# Recognizing a surface loop on a GNAT acetyltransferase

The surface this 75-residue minibinder covers is mostly one long loop of its target, a GNAT family acetyltransferase from Eubacteriales. The loop presents proline, aromatic and charged side chains, with a helix and a second loop at its borders. All structures and binding outcomes here are computed, and none is measured.

Target sequence: MVRYREMVAADNDAVARLVRNNLEKHNLDIPGTVYFDKGLNHLSDYYGVDERRYFVIEDSQGKVIGGIGFAKLDFMEETAELQKLYLDDSVKGSGLGYELISFVEDKMRAAGYKYSYLETHDNLQAAIHVYEKCGYSEIEKPKAVVHSAMNRFFKKSLI

Starting binder, the initial parent sequence: RGGMEPAKKFPTEADRQEYLENVARYFEKYVFRKRPGMTDAELREEIREILEKFGYELTDADFETLFQLAAARQR

Predicted structure:
Amino acid sequence: MVRYREMVAADNDAVARLVRNNLEKHNLDIPGTVYFDKGLNHLSDYYGVDERRYFVIEDSQGKVIGGIGFAKLDFMEETAELQKLYLDDSVKGSGLGYELISFVEDKMRAAGYKYSYLETHDNLQAAIHVYEKCGYSEIEKPKAVVHSAMNRFFKKSLI
Amino acid sequence: RGGMEPAKKFPTEADRQEYLENVARYFEKYVFRKRPGMTDAELREEIREILEKFGYELTDADFETLFQLAAARQR
């Protein structure tokens, strides 16, 4: 049984490890991904405001085994960006990815967003499959996207 | 961008060191190993070009630390 909660500062190292491990496994430990962000070990400083929130899931022993967040998207009206969906290997294939997406979409709706947007990469084929099953449709790279190694872009209506 | 954080100052020296070591691992693997025979000046220029392409900002001191960490990892 897993427990959902908002990220706190004590989670910073666990979330950073989760992100790094997932990116390394898919050869995305490269420039233009969050792997090279100065603040990766301090995500609680970035999230925790109305327009940017991050949530973790814990196993029964309190270990962080996954996470997902959203942030207001500056270049599209009424749109939140789905961010940093990652799961520990021990729970991949369990359906928790779908549950995390549904959870954060409810948070986006409660915050008043009408659309969800995300960026991903060809190397993340399992994630692409999950997003498509969740009702996301692929779009062209937005003009505002610069300095990113991500090459696949998706959007979904939340209403 | 799919969860990319804005650039910010390092909270502690330990965080700075860990960040620079992670970035140095990338540059050792994809620049130093793939560029045998390049001078230090040429290697520095290549690394600066990649950082600039992706919008990364480092102080000169942090850049030099990064370079020395990458060079040391070849052992």

Each mutant is compared with the parent sequence, the best design so far, and only a replacement that improves on it is carried forward.

## The first helix and the amino-terminal loop

With the parent sequence as the baseline, Y to T at position 19 lowers predicted affinity. From the binder's first helix, Y19 lies against target F36, D37 and K38 and hydrogen-bonds to the F36 backbone. The mutant cannot be placed reliably, probably because threonine is too short to cover this stretch.

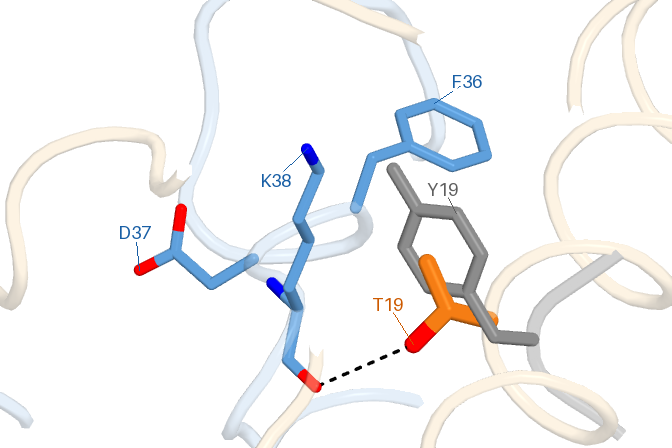
Y to T at position 19, with the old side chain gray, the new one orange, and target F36, D37 and K38 blue. In every panel, a dashed line is a polar contact in that particular model; the discussion ignores those that don't recur across predictions.

If E to R at position 5 is applied, binding is expected to stay flat. This loop residue grazes target Y46 before and target D37 and H147 afterward. Binder R1 gains contacts with target L85, Y86 and E119, to no evident benefit.

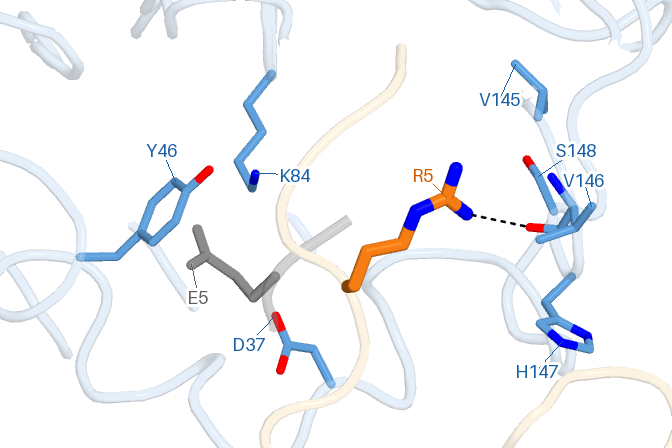
E to R at position 5, with target residues including D37, Y46 and H147.

Replacing E with L at position 18 is predicted to be detrimental. E18, in the first helix, forms a salt bridge with target R20. Leucine offers the arginine no charge, which may be why the model finds no dependable arrangement for the complex.

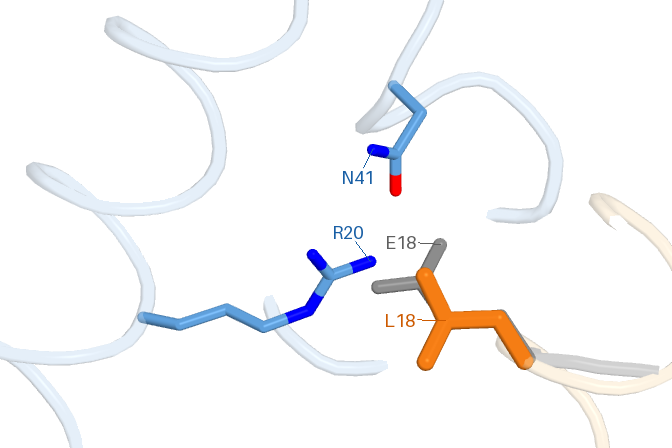
E to L at position 18, overlaid on the parent's pose, with target R20 and N41.

## The second helix

If F to V at position 54 is introduced, modelled binding weakens. The phenylalanine ring rests on target P31 and G32, where proline and exposed backbone suit a flat aromatic face. The mutant's placement is uncertain, suggesting that a small hydrophobic group cannot stand in for the ring.

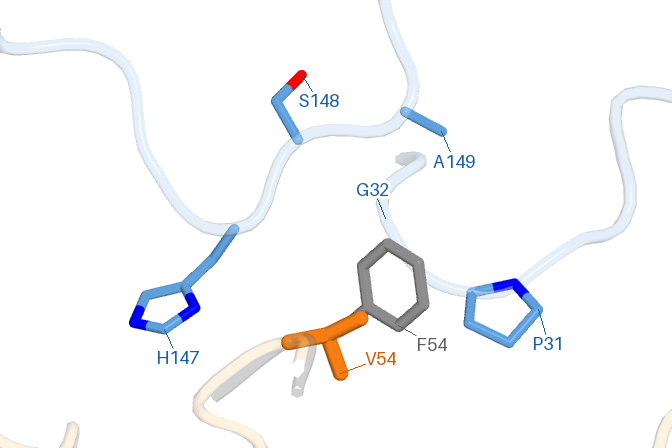
F to V at position 54, overlaid on the parent's pose, with target residues including P31 and G32.

The mutant with E to R at position 52 is a weaker predicted binder. E52 only brushes target H147, and the mutant has no trustworthy pose, so the contacts do not explain the loss. Charge reversal may disturb the binder's own helix.

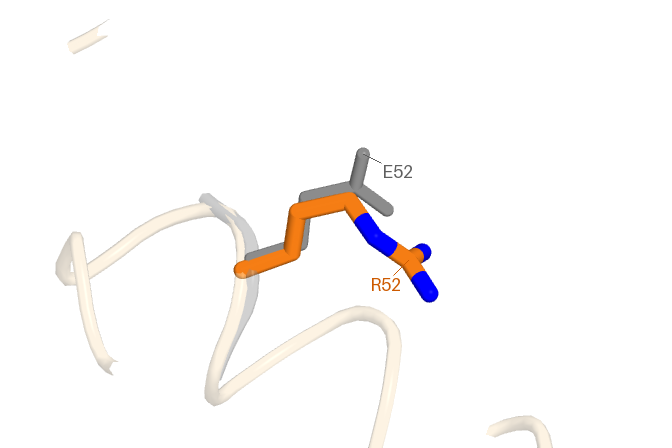
E to R at position 52, overlaid on the parent's pose, with no target residue near enough to draw.

Relative to the parent sequence, F to T at position 54 lowers computed affinity. The ring that covers target P31 and G32 is again removed, and no clear binding mode remains. Threonine and valine are both short and β-branched, so lost reach and poorer helix formation are plausible causes.

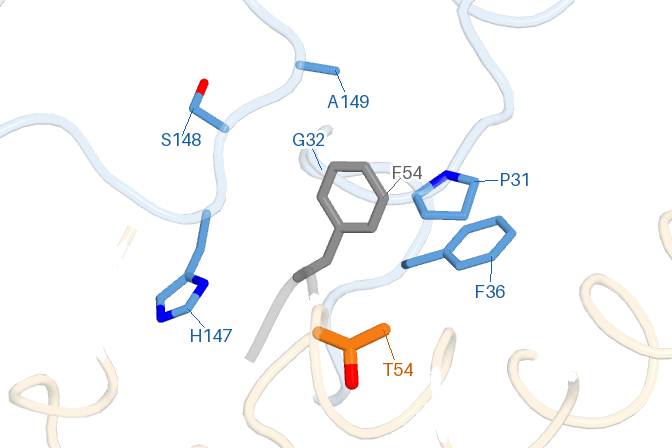
F to T at position 54, overlaid on the parent's pose, with target residues including P31, G32 and F36.

## Along the target loop from Y35 to G39

With N to D at position 22, binding is predicted to go down. N22, in the first helix, lightly touches target R20 and Y35, while the aspartate mutant is not confidently docked. Such faint contacts leave the result unexplained, though repulsion from the binder's own E18, one turn away, is possible.

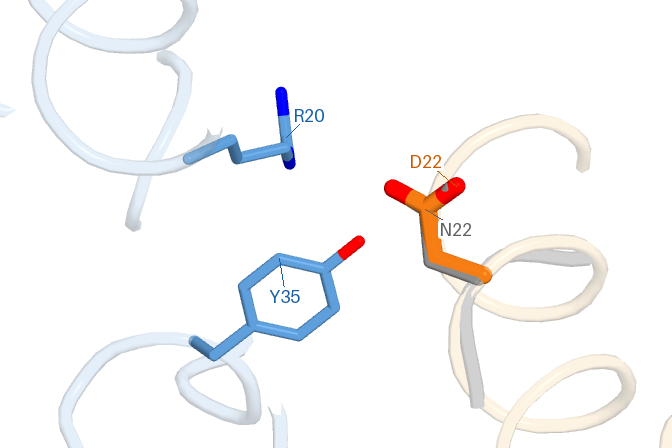
N to D at position 22, overlaid on the parent's pose, with target R20 and Y35.

Applied to this binder, Y to S at position 19 is predicted to harm binding. Serine keeps a hydroxyl, but presumably cannot carry it to the backbone of target F36 or replace the ring's packing along F36, D37 and K38. As with threonine, the pose becomes unreliable.

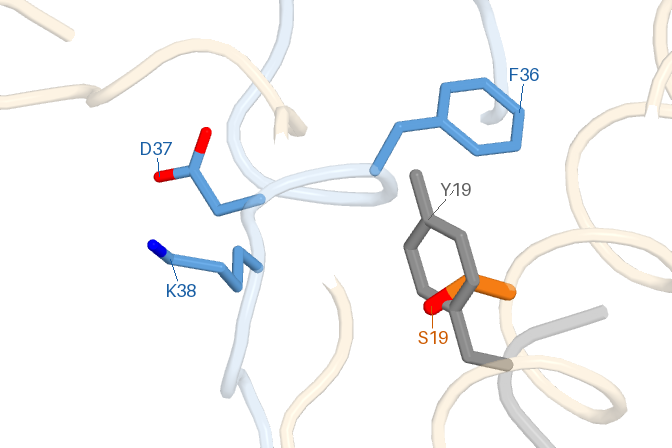
Y to S at position 19, with target F36, D37 and K38.

If E to D at position 5 is introduced, predicted binding stays about the same. In place of a glancing contact with target Y46, aspartate hydrogen-bonds to the backbone of target K38 and G39, but also presses against the like-charged D37. Binder Y19 loses its hydrogen bond to target F36, and these gains and costs may cancel.

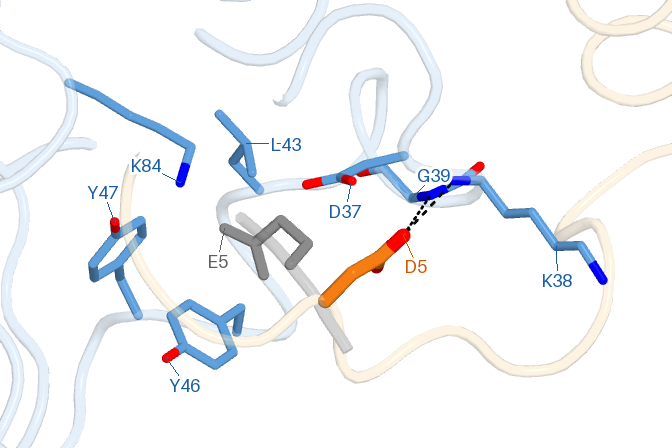
E to D at position 5, with target residues including D37, K38, G39 and Y46.

The mutant with V to M at position 23 is a far stronger predicted binder. Both side chains reach from the first helix to target F36, but the longer, flexible methionine may fit the ring better, and it generally favors helices more than valine does. Nearby, binder N22 gains contact with F36 while binder Y26 loses it, and binder R1 adds a backbone-to-backbone hydrogen bond with target E119. This mutant becomes the parent sequence.

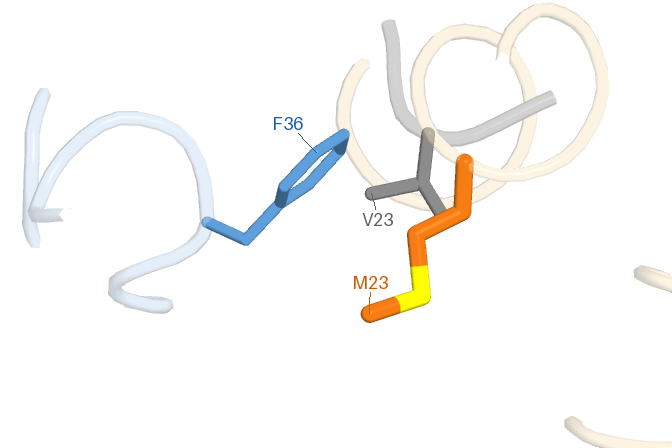
V to M at position 23, with target F36.

Against the new parent sequence, N to R at position 22 keeps predicted affinity at baseline. Asparagine lies against target Y35 and F36, whereas arginine meets target Y35 and R20, bringing two positive charges together. Neither this nor the loss of binder R1's new hydrogen bond carries an evident cost.

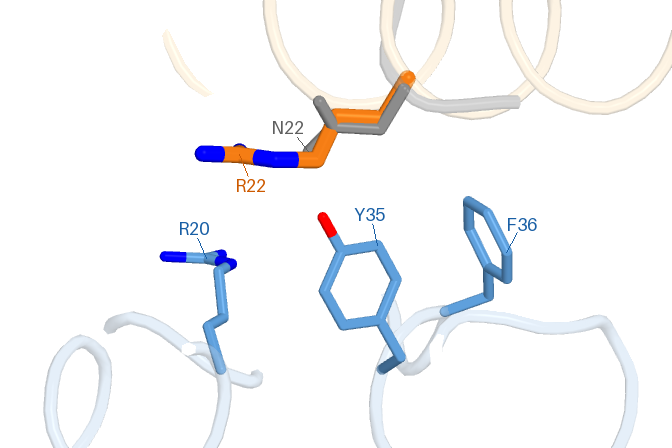
N to R at position 22, with target R20, Y35 and F36.

## The target's Y46 and Y35 flanks

If M to G at position 4 is applied, computed binding stays level. The loop methionine skims target D37 and Y46, and glycine instead makes a backbone hydrogen bond to Y46. Binder R1 again loses its backbone pairing with target E119. The methionine side chain seems to contribute little.

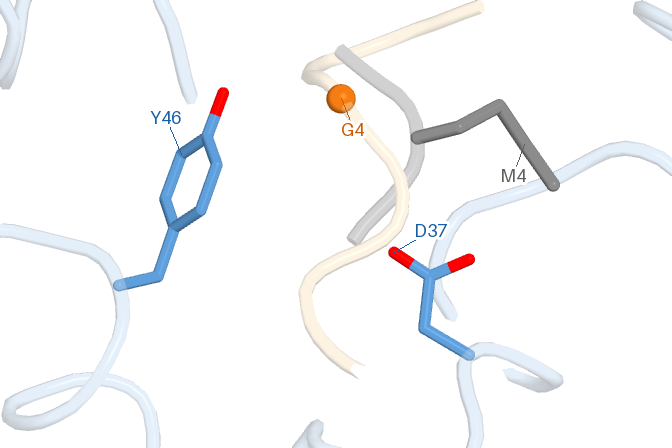
M to G at position 4, with target D37 and Y46.

The replacement N to L at position 22 is predicted to be neutral. Leucine keeps the contact with target Y35 and gives up F36, while binder R25 gains a salt bridge to target E24. The amide appears dispensable, since of the replacements tried here only the acidic one, made in the earlier parent, is penalized.

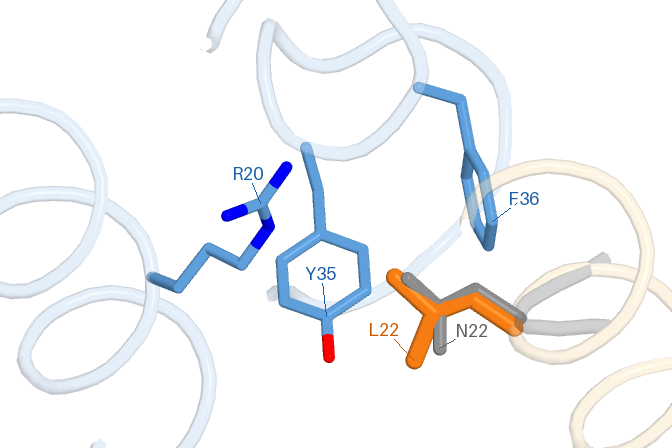
N to L at position 22, with target R20, Y35 and F36.

## Around target K38 and H42

If K to E at position 9 is introduced, binding is expected to remain much the same. An acid might seem a good partner for target K38, but both residues at this loop position make only marginal contact with it, probably too little for charge to matter.

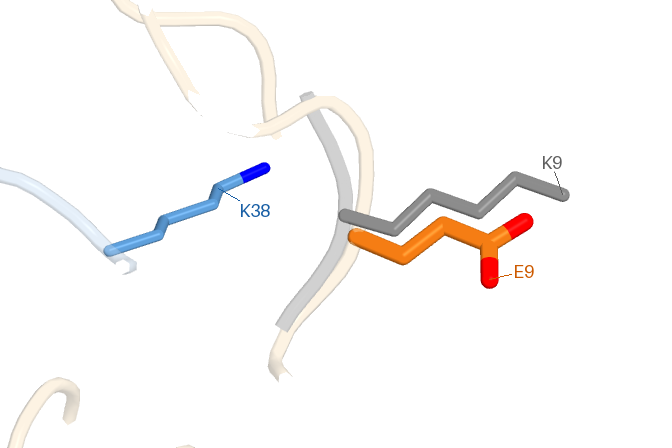
K to E at position 9, with target K38.

The mutant with F to I at position 10 is a far weaker predicted binder. F10, in the same loop, leans on target K38, whereas isoleucine holds no lasting target contact. Binder K8 and R1 lose backbone hydrogen bonds to target K38 and E119, respectively, although binder D15 gains packing against target H42. The ring probably braces the loop against the lysine's long aliphatic stem.

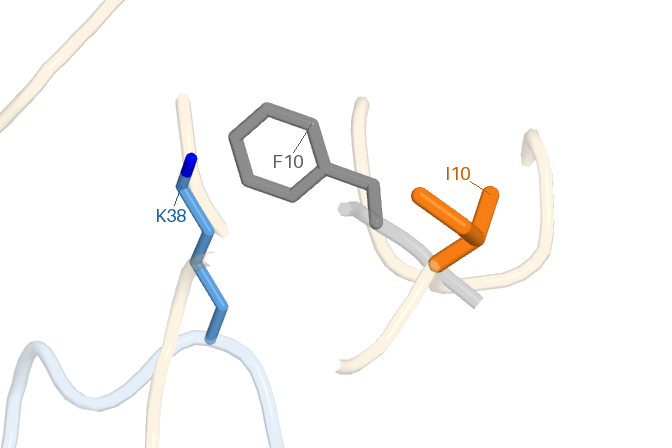
F to I at position 10, with target K38.

Compared with the parent sequence, D to K at position 15 lowers predicted affinity sharply. D15, early in the first helix, hydrogen-bonds to target N41 and H42. Lysine is longer, positive and unable to accept hydrogen bonds, which likely explains why no convincing complex emerges.

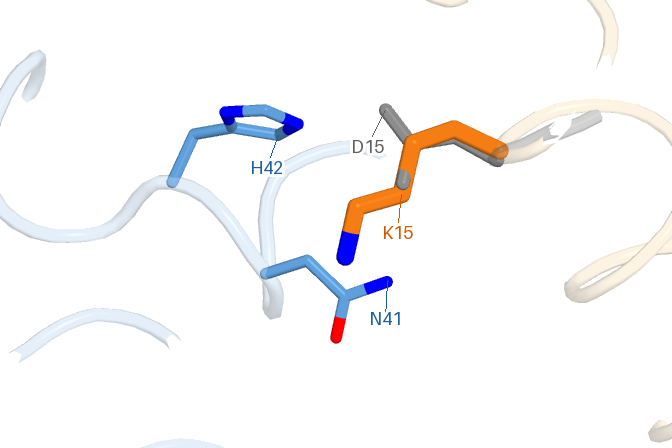
D to K at position 15, overlaid on the parent's pose, with target N41 and H42.

With E to Q at position 5, modelled binding stays flat. Glutamate just reaches target D37 and Y46, and glutamine settles more closely against Y46. Acidic, basic and neutral residues all fare alike here, suggesting a peripheral position.

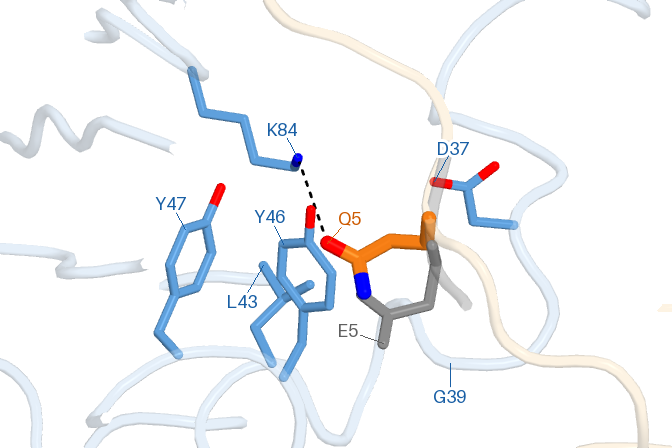
E to Q at position 5, with target residues including D37, L43 and Y46.

Applied to this binder, Y to W at position 19 is predicted to be beneficial. Tryptophan retains the hydrogen bond to the target's F36 backbone and the packing against F36 and K38, though not D37. Binder M23 now also reaches target P31. The indole plausibly supplies a broader face while keeping a donor within reach, which serine and threonine cannot do. The replacement is kept.

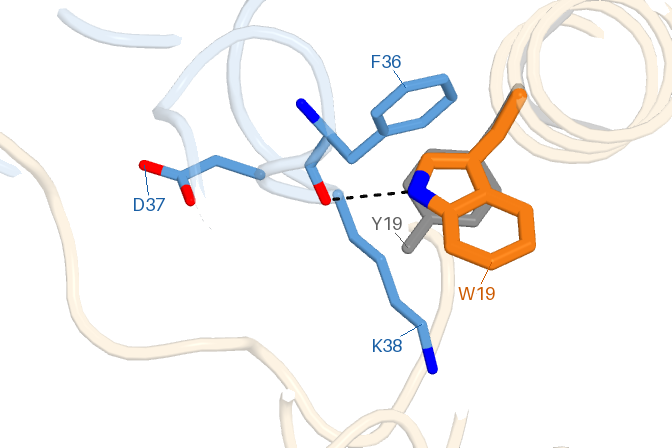
Y to W at position 19, with target F36, D37 and K38.

## The whole interface

The best design carries V to M at position 23 and Y to W at position 19. It is predicted to bind far better than the start, and its interface is modelled with confidence.

Final binder: RGGMEPAKKFPTEADRQEWLENMARYFEKYVFRKRPGMTDAELREEIREILEKFGYELTDADFETLFQLAAARQR

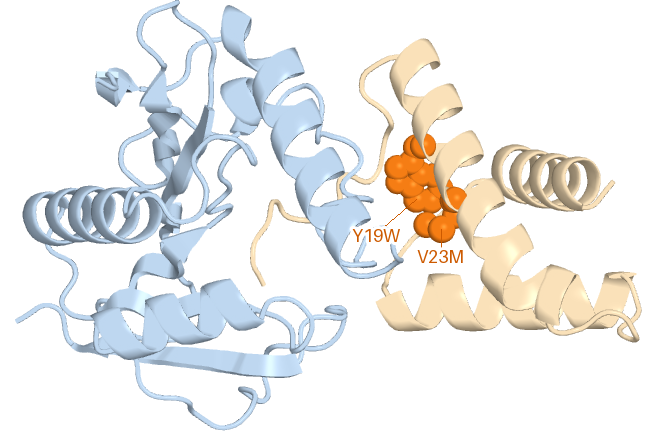
The final complex, with the target pale blue, the binder pale orange and the side chains that differ from the start as orange spheres.

The predictions favor large side chains laid along the target loop from P31 to K38. On the binder, that means an aromatic hydrogen-bond donor at position 19, preferably tryptophan, and methionine at 23, both against target F36. It also means phenylalanine at 10 on target K38 and at 54 on target P31 and G32. Beside this packing, they favor acids at binder position 15, for target N41 and H42, and at 18, for target R20.

Binder positions 4, 5 and 9 tolerate the replacements tried, and 22 accepts arginine or leucine. The predictions argue against small or β-branched residues in place of the rings at 10, 19 and 54, removal of the acids at 15 and 18, aspartate at 22, and arginine at 52.